Engineer: What surface does this antibody Fv cover on the DUF3263 domain-containing protein from Gordonia?

The target sequence is: MTNALHDTRNDVAREMARYLEQWAPFGGGDDEIFTTFGVSPSVFYSRLVHSLRVDPSLVVAHDVDKLIAYCVRKAGIAADAHAR

The starting binder is: VH: QVQLTESGPGLVAPSQSLSITCTVSGFSLTDYAVHWVRQPPGKGLEWLVVILIFEEEYYNSALKSRLSISKDNSKSQVFLKMNSLQTDDTAMYYCARGKPFDYWGQGTTLTVSS VL: DIELTQSPATLSVTPGDSVSLSCRASQSVSKYLHWYQQKSHESPRLLIKYASERASGIPSRFSGSGSGTDFTLSINSVETEDFGMYFCQQTNNFPFTFGGGTKLEIK

Here is the predicted structure of the unmutated complex.
């Protein structure tokens, strides 16, 4: 049970990271996030910041530090836009 | 408001070089890729090149030897350079962002003529 | 390069008609097929993304379907503002090629 829960959590984080690597270089992937993962863009990017800091190997094709910086900005930009 | 605006010389002689600029507003070049696309008069669309937010560049291989792209994030500008212009390079030149291309500029006409 | 073949080249219709435009890819592009409208003297406008998703602000009379190699844009009850050129584009592989277009014109 415990190993299966860890595997499921890694699978979700890996899918989120794959989605990020597919769209982040081009921008504009926010529209599909809710349909794909059932969360808002700000939640998506906040969870990815955490996941990528814990396990940088979730990304393979890009500089993980650049992707973390991108996710930090997207999580803050989305929250700031709604607050104002 | 998201806007892209192309500017260029309009008329250029054959064999010369072209530089055209895409100036963007309403978004940052650190958040969206920008592409160049051209359309000869009365014809279809031809994708030329993209510069990604992490500054990787991908070129249409048919034109790669004559094209270069660059950008200045702080000026919100993307630049296309094309060498060895010929009359069949006459077209409307557009910049567009993202994947798919959700915003396009209005285009700038390039005429290559003696 | 992935070739996109659009058919027919021209559709002549009366406002109120419903039409379907075809785009066929030379190899699978999965769902990474998009549709654009271009009116005379205007830049292209995104209509449908990822084969079937309407872009923001696009009327519900526009719909898209298909995956892999065969794609369709449908317009239910064509309006006078819909006349113009329609292009498909794939973004599965570089270069991001466009189809040759379908002209929708008034009969």
């Amino acid at each position: 049970m415990t190993n299966a829960l860890h595997d499921t959590r890694n699978d979700v984080a890996r899918e989120m990271a794959r989605y990020l690597e597919q769209w982040a270089p081009f921008g504009g992937g926010d529209d599909e996030i809710f349909t794909t993962f059932g969360v808002s863009p700000s939640v998506f990017y906040s969870r990815l910041v955490h996941s990528l800091r814990v396990d940088p190997s979730l990304v393979v094709a890009h500089d993980v530090d650049k992707l973390i910086a991108y996710c930090v900005r997207k999580a803050g930009i989305a929250a700031d836009a709604h607050a104002r | 408001q998201v806007q892209l605006t192309e500017s260029g010389p309009g008329l250029v002689a054959p064999s010369q070089s072209l530089s055209i600029t895409c100036t963007v507003s309403g978004f940052s070049l650190t958040d969206y890729a920008v592409h160049w696309v051209r359309q000869p008069p009365g014809k279809g669309l031809e994708w030329l090149v993209v510069i990604l937010i992490f500054e990787e560049e991908y070129y249409n291989s048919a034109l790669k030897s004559r094209l270069s792209i660059s950008k200045d994030n702080s000026k919100s500008q993307v630049f296309l350079k094309m060498n060895s212009l010929q009359t069949d390079d006459t077209a409307m030149y557009y910049c567009a962002r993202g994947k798919p291309f959700d915003y396009w500029g209005q285009g700038t006409t390039l005429t290559v003529s003696s | 390069d992935i070739e996109l073949t659009q058919s027919p080249a021209t559709l002549s219709v009366t406002p109120g008609d419903s039409v379907s435009l075809s785009c066929r890819a030379s190899q699978s592009v999965s769902k990474y097929l998009h549709w654009y409208q271009q009116k005379s003297h205007e830049s292209p406008r995104l209509l449908i993304k990822y084969a079937s998703e309407r872009a923001s602000g696009i009327p519900s009379r526009f719909s898209g379907s298909g995956s892999g190699t065969d794609f369709t844009l449908s317009i239910n009850s064509v309006e006078t503002e819909d006349f113009g050129m329609y292009f498909c584009q794939q973004t599965n592989n570089f270069p991001f090629t466009f189809g040759g277009g379908t002209k929708l014109e008034i009969k």

Analyst: It covers an aromatic-rich helical stretch, the glycine loop that follows, and a second helix bearing basic side chains. All structures and changes in binding here are predictions, not measurements.

Binder residues carry HC for heavy chain or LC for light chain, and unprefixed residues are the target's. Numbering runs sequentially along each chain, not by an antibody scheme.

At the start, F26 lies against HC A33, HC H35, HC L52, HC K99, LC F94 and LC F96. CDR-H2 spans P25 and the second helix, while CDR-H1 reaches R73. Each trial is compared with the baseline, the best design so far.

Engineer: Does binding survive HC D31Q/I53P intact?

Analyst: No, it is predicted to weaken greatly, so the baseline stays. HC D31 forms a salt bridge with R73, while HC I53 touches A24, P25 and Y70 and shares a backbone hydrogen bond with P25. The variant cannot be placed reliably, so its contacts are unknown. Glutamine lacks the charge and proline lacks a backbone NH, so either could be responsible.

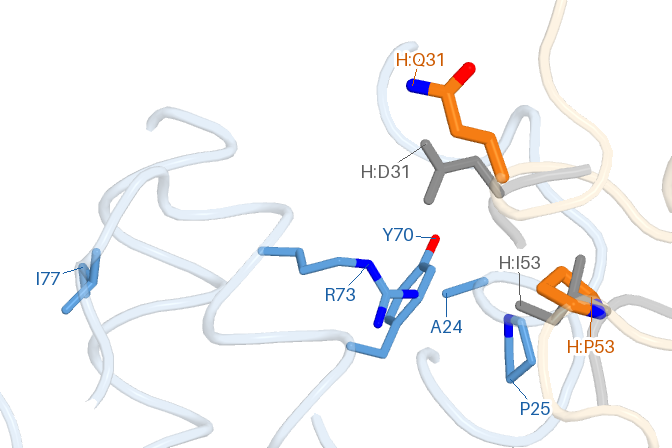
HC D31Q/I53P near A24, P25, Y70 and R73, with old side chains gray, new ones orange and target residues blue. Here and below, any dashes link polar atoms that lie close in one sampled model; the text follows the consensus of the predictions, so the two can differ.

Engineer: Can you help me understand how HC K99H affects recognition?

Analyst: Predicted recognition looks essentially the same. This CDR-H3 position keeps its contact with F26 and adds W23, while HC F54 loses P25. The gain and loss may cancel, and the lysine stays.

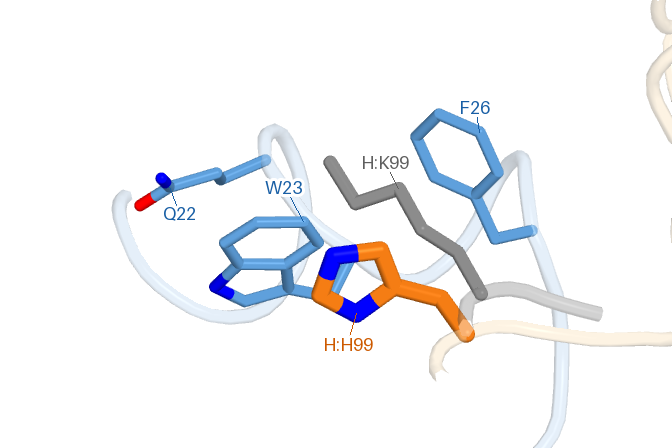
HC K99H with Q22, W23 and F26.

Engineer: Could LC Y32R boost affinity?

Analyst: No, binding is expected to stay level. The CDR-L1 tyrosine hydrogen-bonds to Q22, which arginine only grazes. That suggests the bond contributes little. The baseline is unchanged.

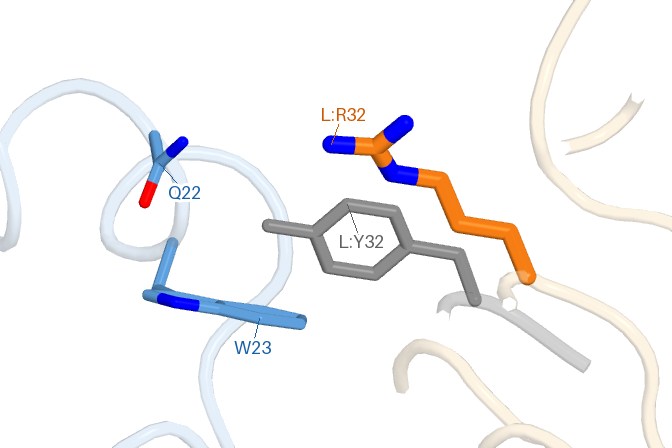
LC Y32R beside Q22 and W23.

Engineer: With LC Y50A, would the binder hold on more firmly?

Analyst: No, about as firmly as before in the prediction. Alanine gives up the CDR-L2 tyrosine's packing against W23. Meanwhile HC P100 meets W23, LC Y32 packs against Q22 and LC K49 reaches E32, which may compensate. The tyrosine stays.

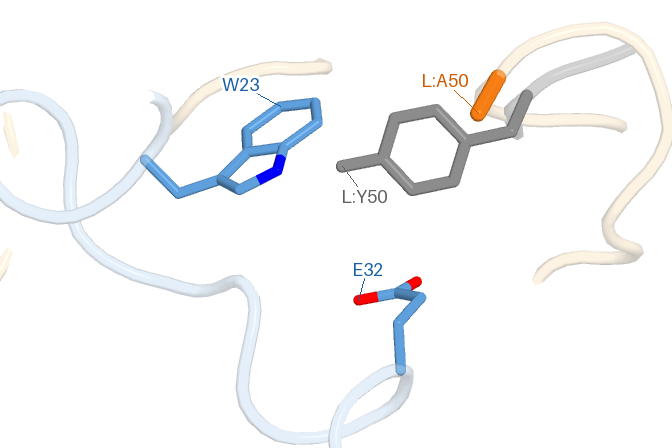
LC Y50A with W23 and E32.

Engineer: Does binding survive LC F96Y intact?

Analyst: Yes, it is predicted to remain intact. With the added hydroxyl, this CDR-L3 ring only brushes F26, and LC F94 loses its F26 contact. The thinner packing does not explain the level result, and the substitution is not kept.

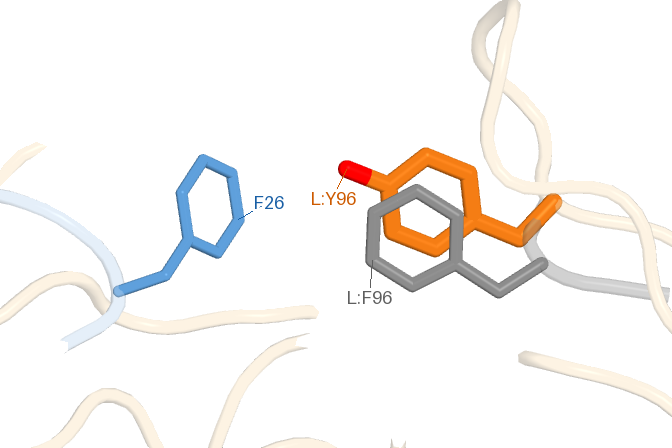
LC F96Y beside F26.

Engineer: What does HC T30L/LC E53T do to recognition?

Analyst: Computed recognition is essentially unchanged. HC L30 retains the backbone hydrogen bond to R73 and adds packing against it. LC T53 removes a negative charge near E32 and makes no lasting contact. Both look chemically reasonable, but the pair brings no gain and is not adopted.

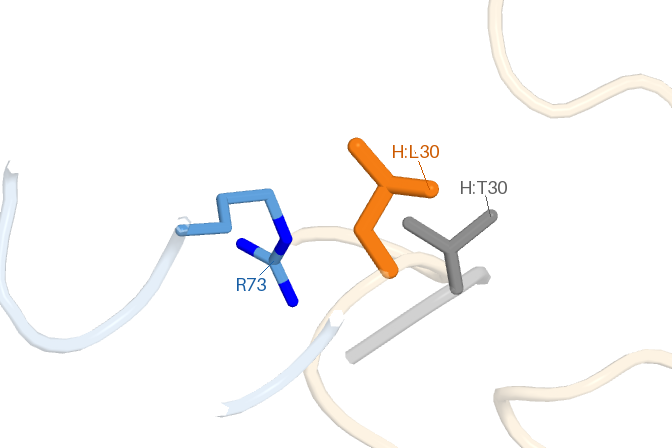
HC T30L beside R73.

Engineer: Could HC L52F boost binding?

Analyst: No, modelled binding stays level. Leucine and phenylalanine both rest against P25 and F26, so a larger hydrophobic group seems to add nothing at this CDR-H2 position. The starting design remains the baseline.

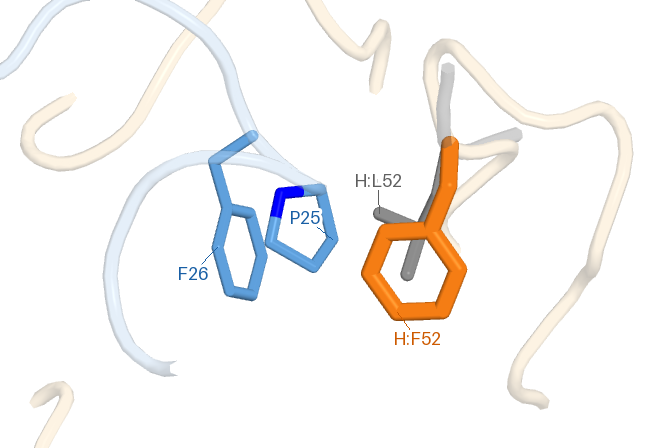
HC L52F with P25 and F26.

Engineer: Would HC I53T give a firmer hold?

Analyst: Yes, a firmer hold is predicted, and this becomes the baseline. Threonine gives up isoleucine's packing against A24 and Y70, but keeps both the packing and the backbone hydrogen bond with P25. It also gains a hydrogen bond to the backbone of A24. A small hydroxyl-bearing side chain probably suits this accessible stretch of target backbone better than a purely hydrophobic one.

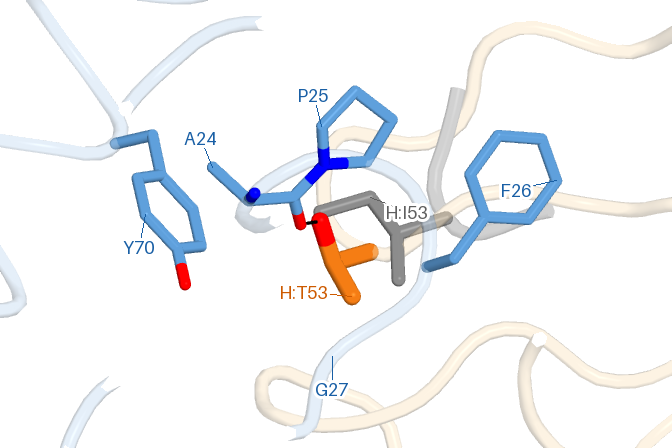
HC I53T with A24, P25, F26 and Y70.

Engineer: Does binding survive HC T30L alone on this baseline?

Analyst: Yes, and it is predicted to improve, so leucine is carried forward. The backbone hydrogen bond to R73 persists, and leucine adds packing, plausibly along the arginine's hydrocarbon stem. The earlier, level trial included LC E53T and lacked HC I53T, and either difference could account for the contrast.

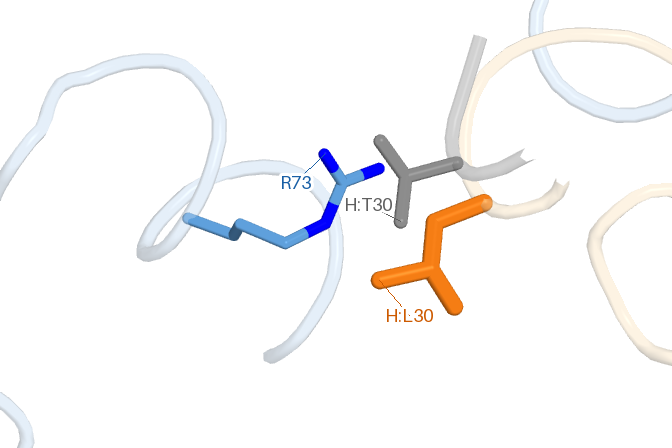
HC T30L next to R73.

Engineer: I wonder how HC L30V affects recognition.

Analyst: Predicted recognition suffers, so leucine stays. Valine also packs against R73 and keeps the backbone hydrogen bond, so the contacts alone do not explain the loss. Like threonine, it is short and branches close to the backbone, so leucine's longer reach may matter.

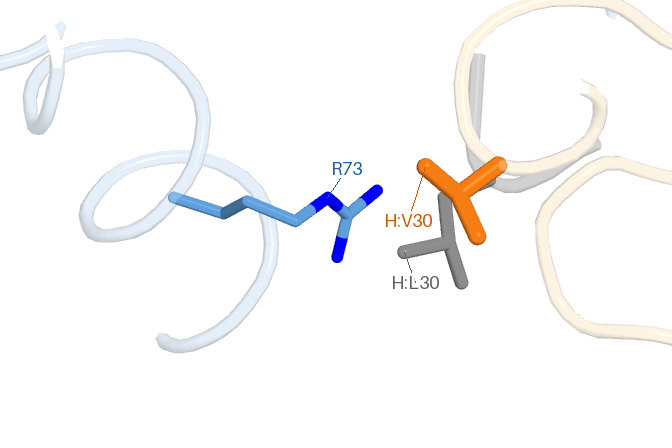
HC L30V beside R73.

Engineer: Could HC L52D boost affinity?

Analyst: Yes, it is expected to boost binding, and it joins the baseline. Leucine touches P25 and F26, whereas aspartate touches only P25, so the contacts offer no clear reason. A small acidic residue might favor the loop's bound shape or complement the basic helix nearby, although it makes no salt bridge with the target.

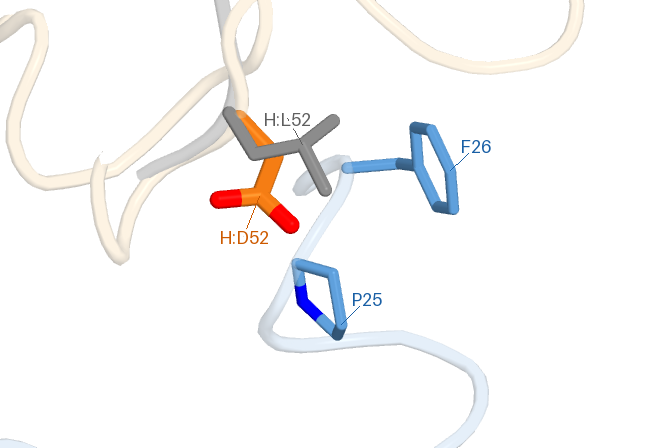
HC L52D with P25 and F26.

Engineer: With HC F54Y, would the binder grip more firmly?

Analyst: No, far less firmly in the prediction, and the baseline stands. HC F54 now nestles among A24, P25, H62, K66, L67 and Y70, with a backbone hydrogen bond to K66. Tyrosine loses that bond and touches only P25, H62 and K66. Its hydroxyl probably fits poorly in this largely nonpolar pocket and displaces the ring.

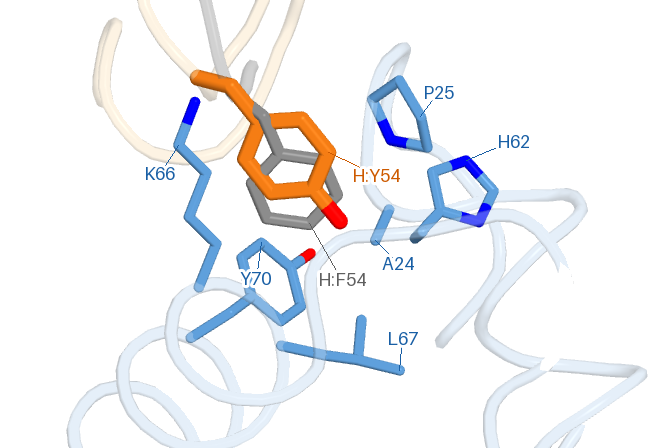
HC F54Y among A24, P25, H62, K66, L67 and Y70.

Engineer: Does binding survive HC L30P/F54L intact?

Analyst: No, computed binding weakens, and the pair is dropped. HC P30 keeps the backbone hydrogen bond to R73 but loses the packing. HC L54 retains H62, K66 and L67, including the bond to K66, but releases A24, P25 and Y70, while HC T53 picks up Y70. Reduced packing at either site could explain the loss.

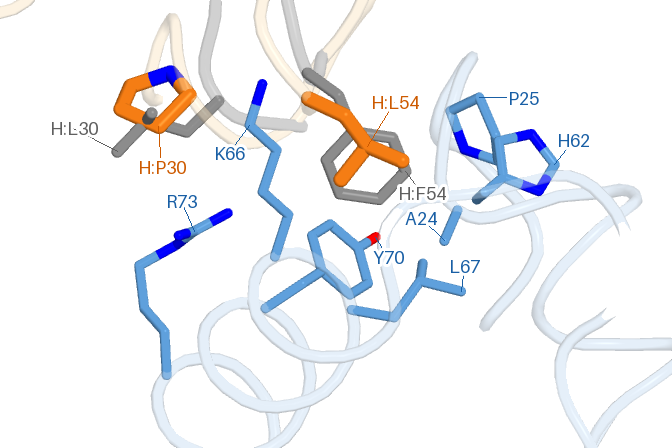
HC L30P/F54L with P25, H62, K66, L67, Y70 and R73.

Engineer: How does HC E56D/LC N92G affect recognition?

Analyst: It looks essentially the same in the prediction. The shorter acid preserves the salt bridge from HC E56 to K66, and neither LC N92 nor its glycine replacement steadily touches the target. Charge may matter more than length opposite K66. Neither substitution is kept.

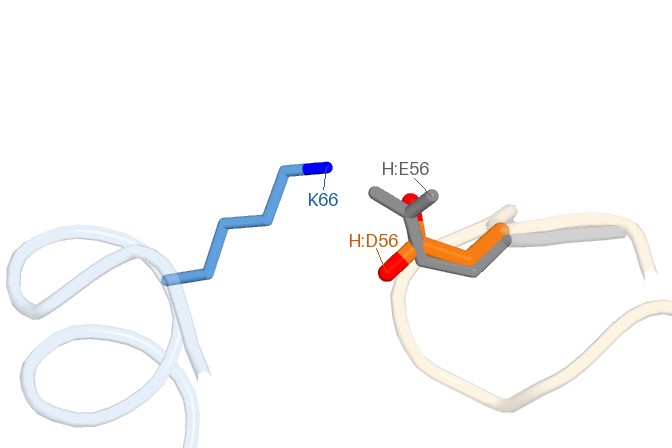
HC E56D beside K66.

Engineer: Could HC F54L/LC F96W boost binding?

Analyst: Yes, a boost is predicted, and both enter the baseline. HC L54 loses A24 and P25 but holds H62, K66, L67 and, this time, Y70, along with the backbone hydrogen bond to K66. LC W96 maintains packing against F26, while HC H35 loses its contact there. The broader tryptophan ring may cover F26 better, but neither substitution appears alone, so the credit belongs to the pair.

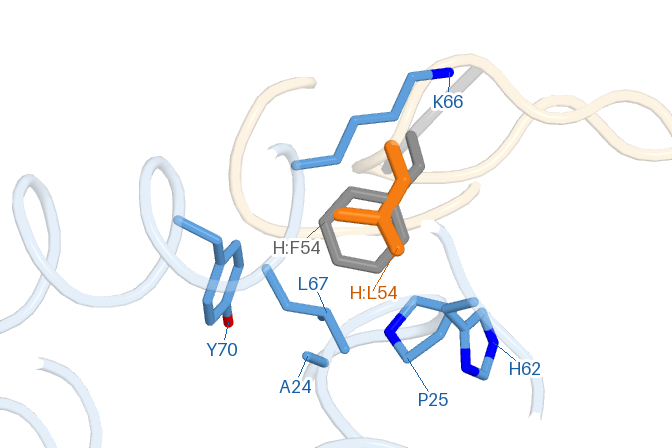
HC F54L among A24, P25, H62, K66, L67 and Y70.

Engineer: Which design is best overall?

Analyst: The one carrying HC T30L/L52D/I53T/F54L and LC F96W. It is predicted to bind far better than the start, with a confidently modelled interface.

Its sequence is: VH: QVQLTESGPGLVAPSQSLSITCTVSGFSLLDYAVHWVRQPPGKGLEWLVVIDTLEEEYYNSALKSRLSISKDNSKSQVFLKMNSLQTDDTAMYYCARGKPFDYWGQGTTLTVSS VL: DIELTQSPATLSVTPGDSVSLSCRASQSVSKYLHWYQQKSHESPRLLIKYASERASGIPSRFSGSGSGTDFTLSINSVETEDFGMYFCQQTNNFPWTFGGGTKLEIK

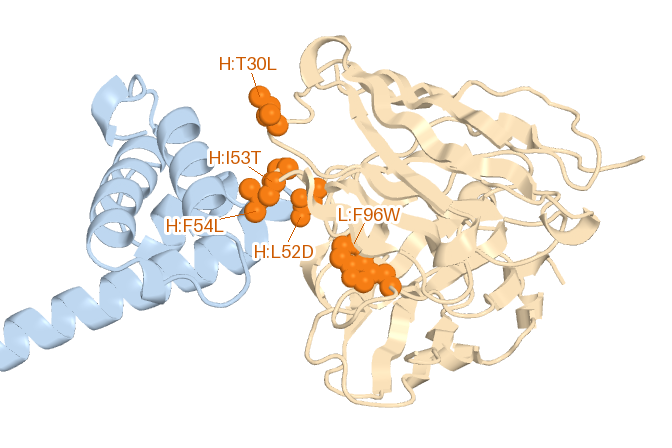
The final complex, with the target pale blue, the binder pale orange and side chains that differ from the start as orange spheres.

Engineer: So what does this target want from a binder?

Analyst: Around A24 to F26, the predictions favor hydrogen bonds to the target's backbone, from HC T53 and HC A33, with aspartate over the hydrophobic residues tried at HC 52. F26 itself sits against HC A33, HC K99 and the aromatic LC F94 and LC W96.

On the second helix, they favor leucine at HC 30 against R73, and a nonpolar side chain at HC 54, either phenylalanine or, better when paired with LC W96, leucine. Acids meet the basic residues: HC D31 pairs with R73 and K74, and HC E56 with K66. The substitutions tried in CDR-L1 and CDR-L2 show little predicted effect.

The predictions argue against tyrosine at HC 54 and valine at HC 30. They also disfavor HC D31Q/I53P and HC L30P/F54L, although the prolines cannot be blamed separately from their partners.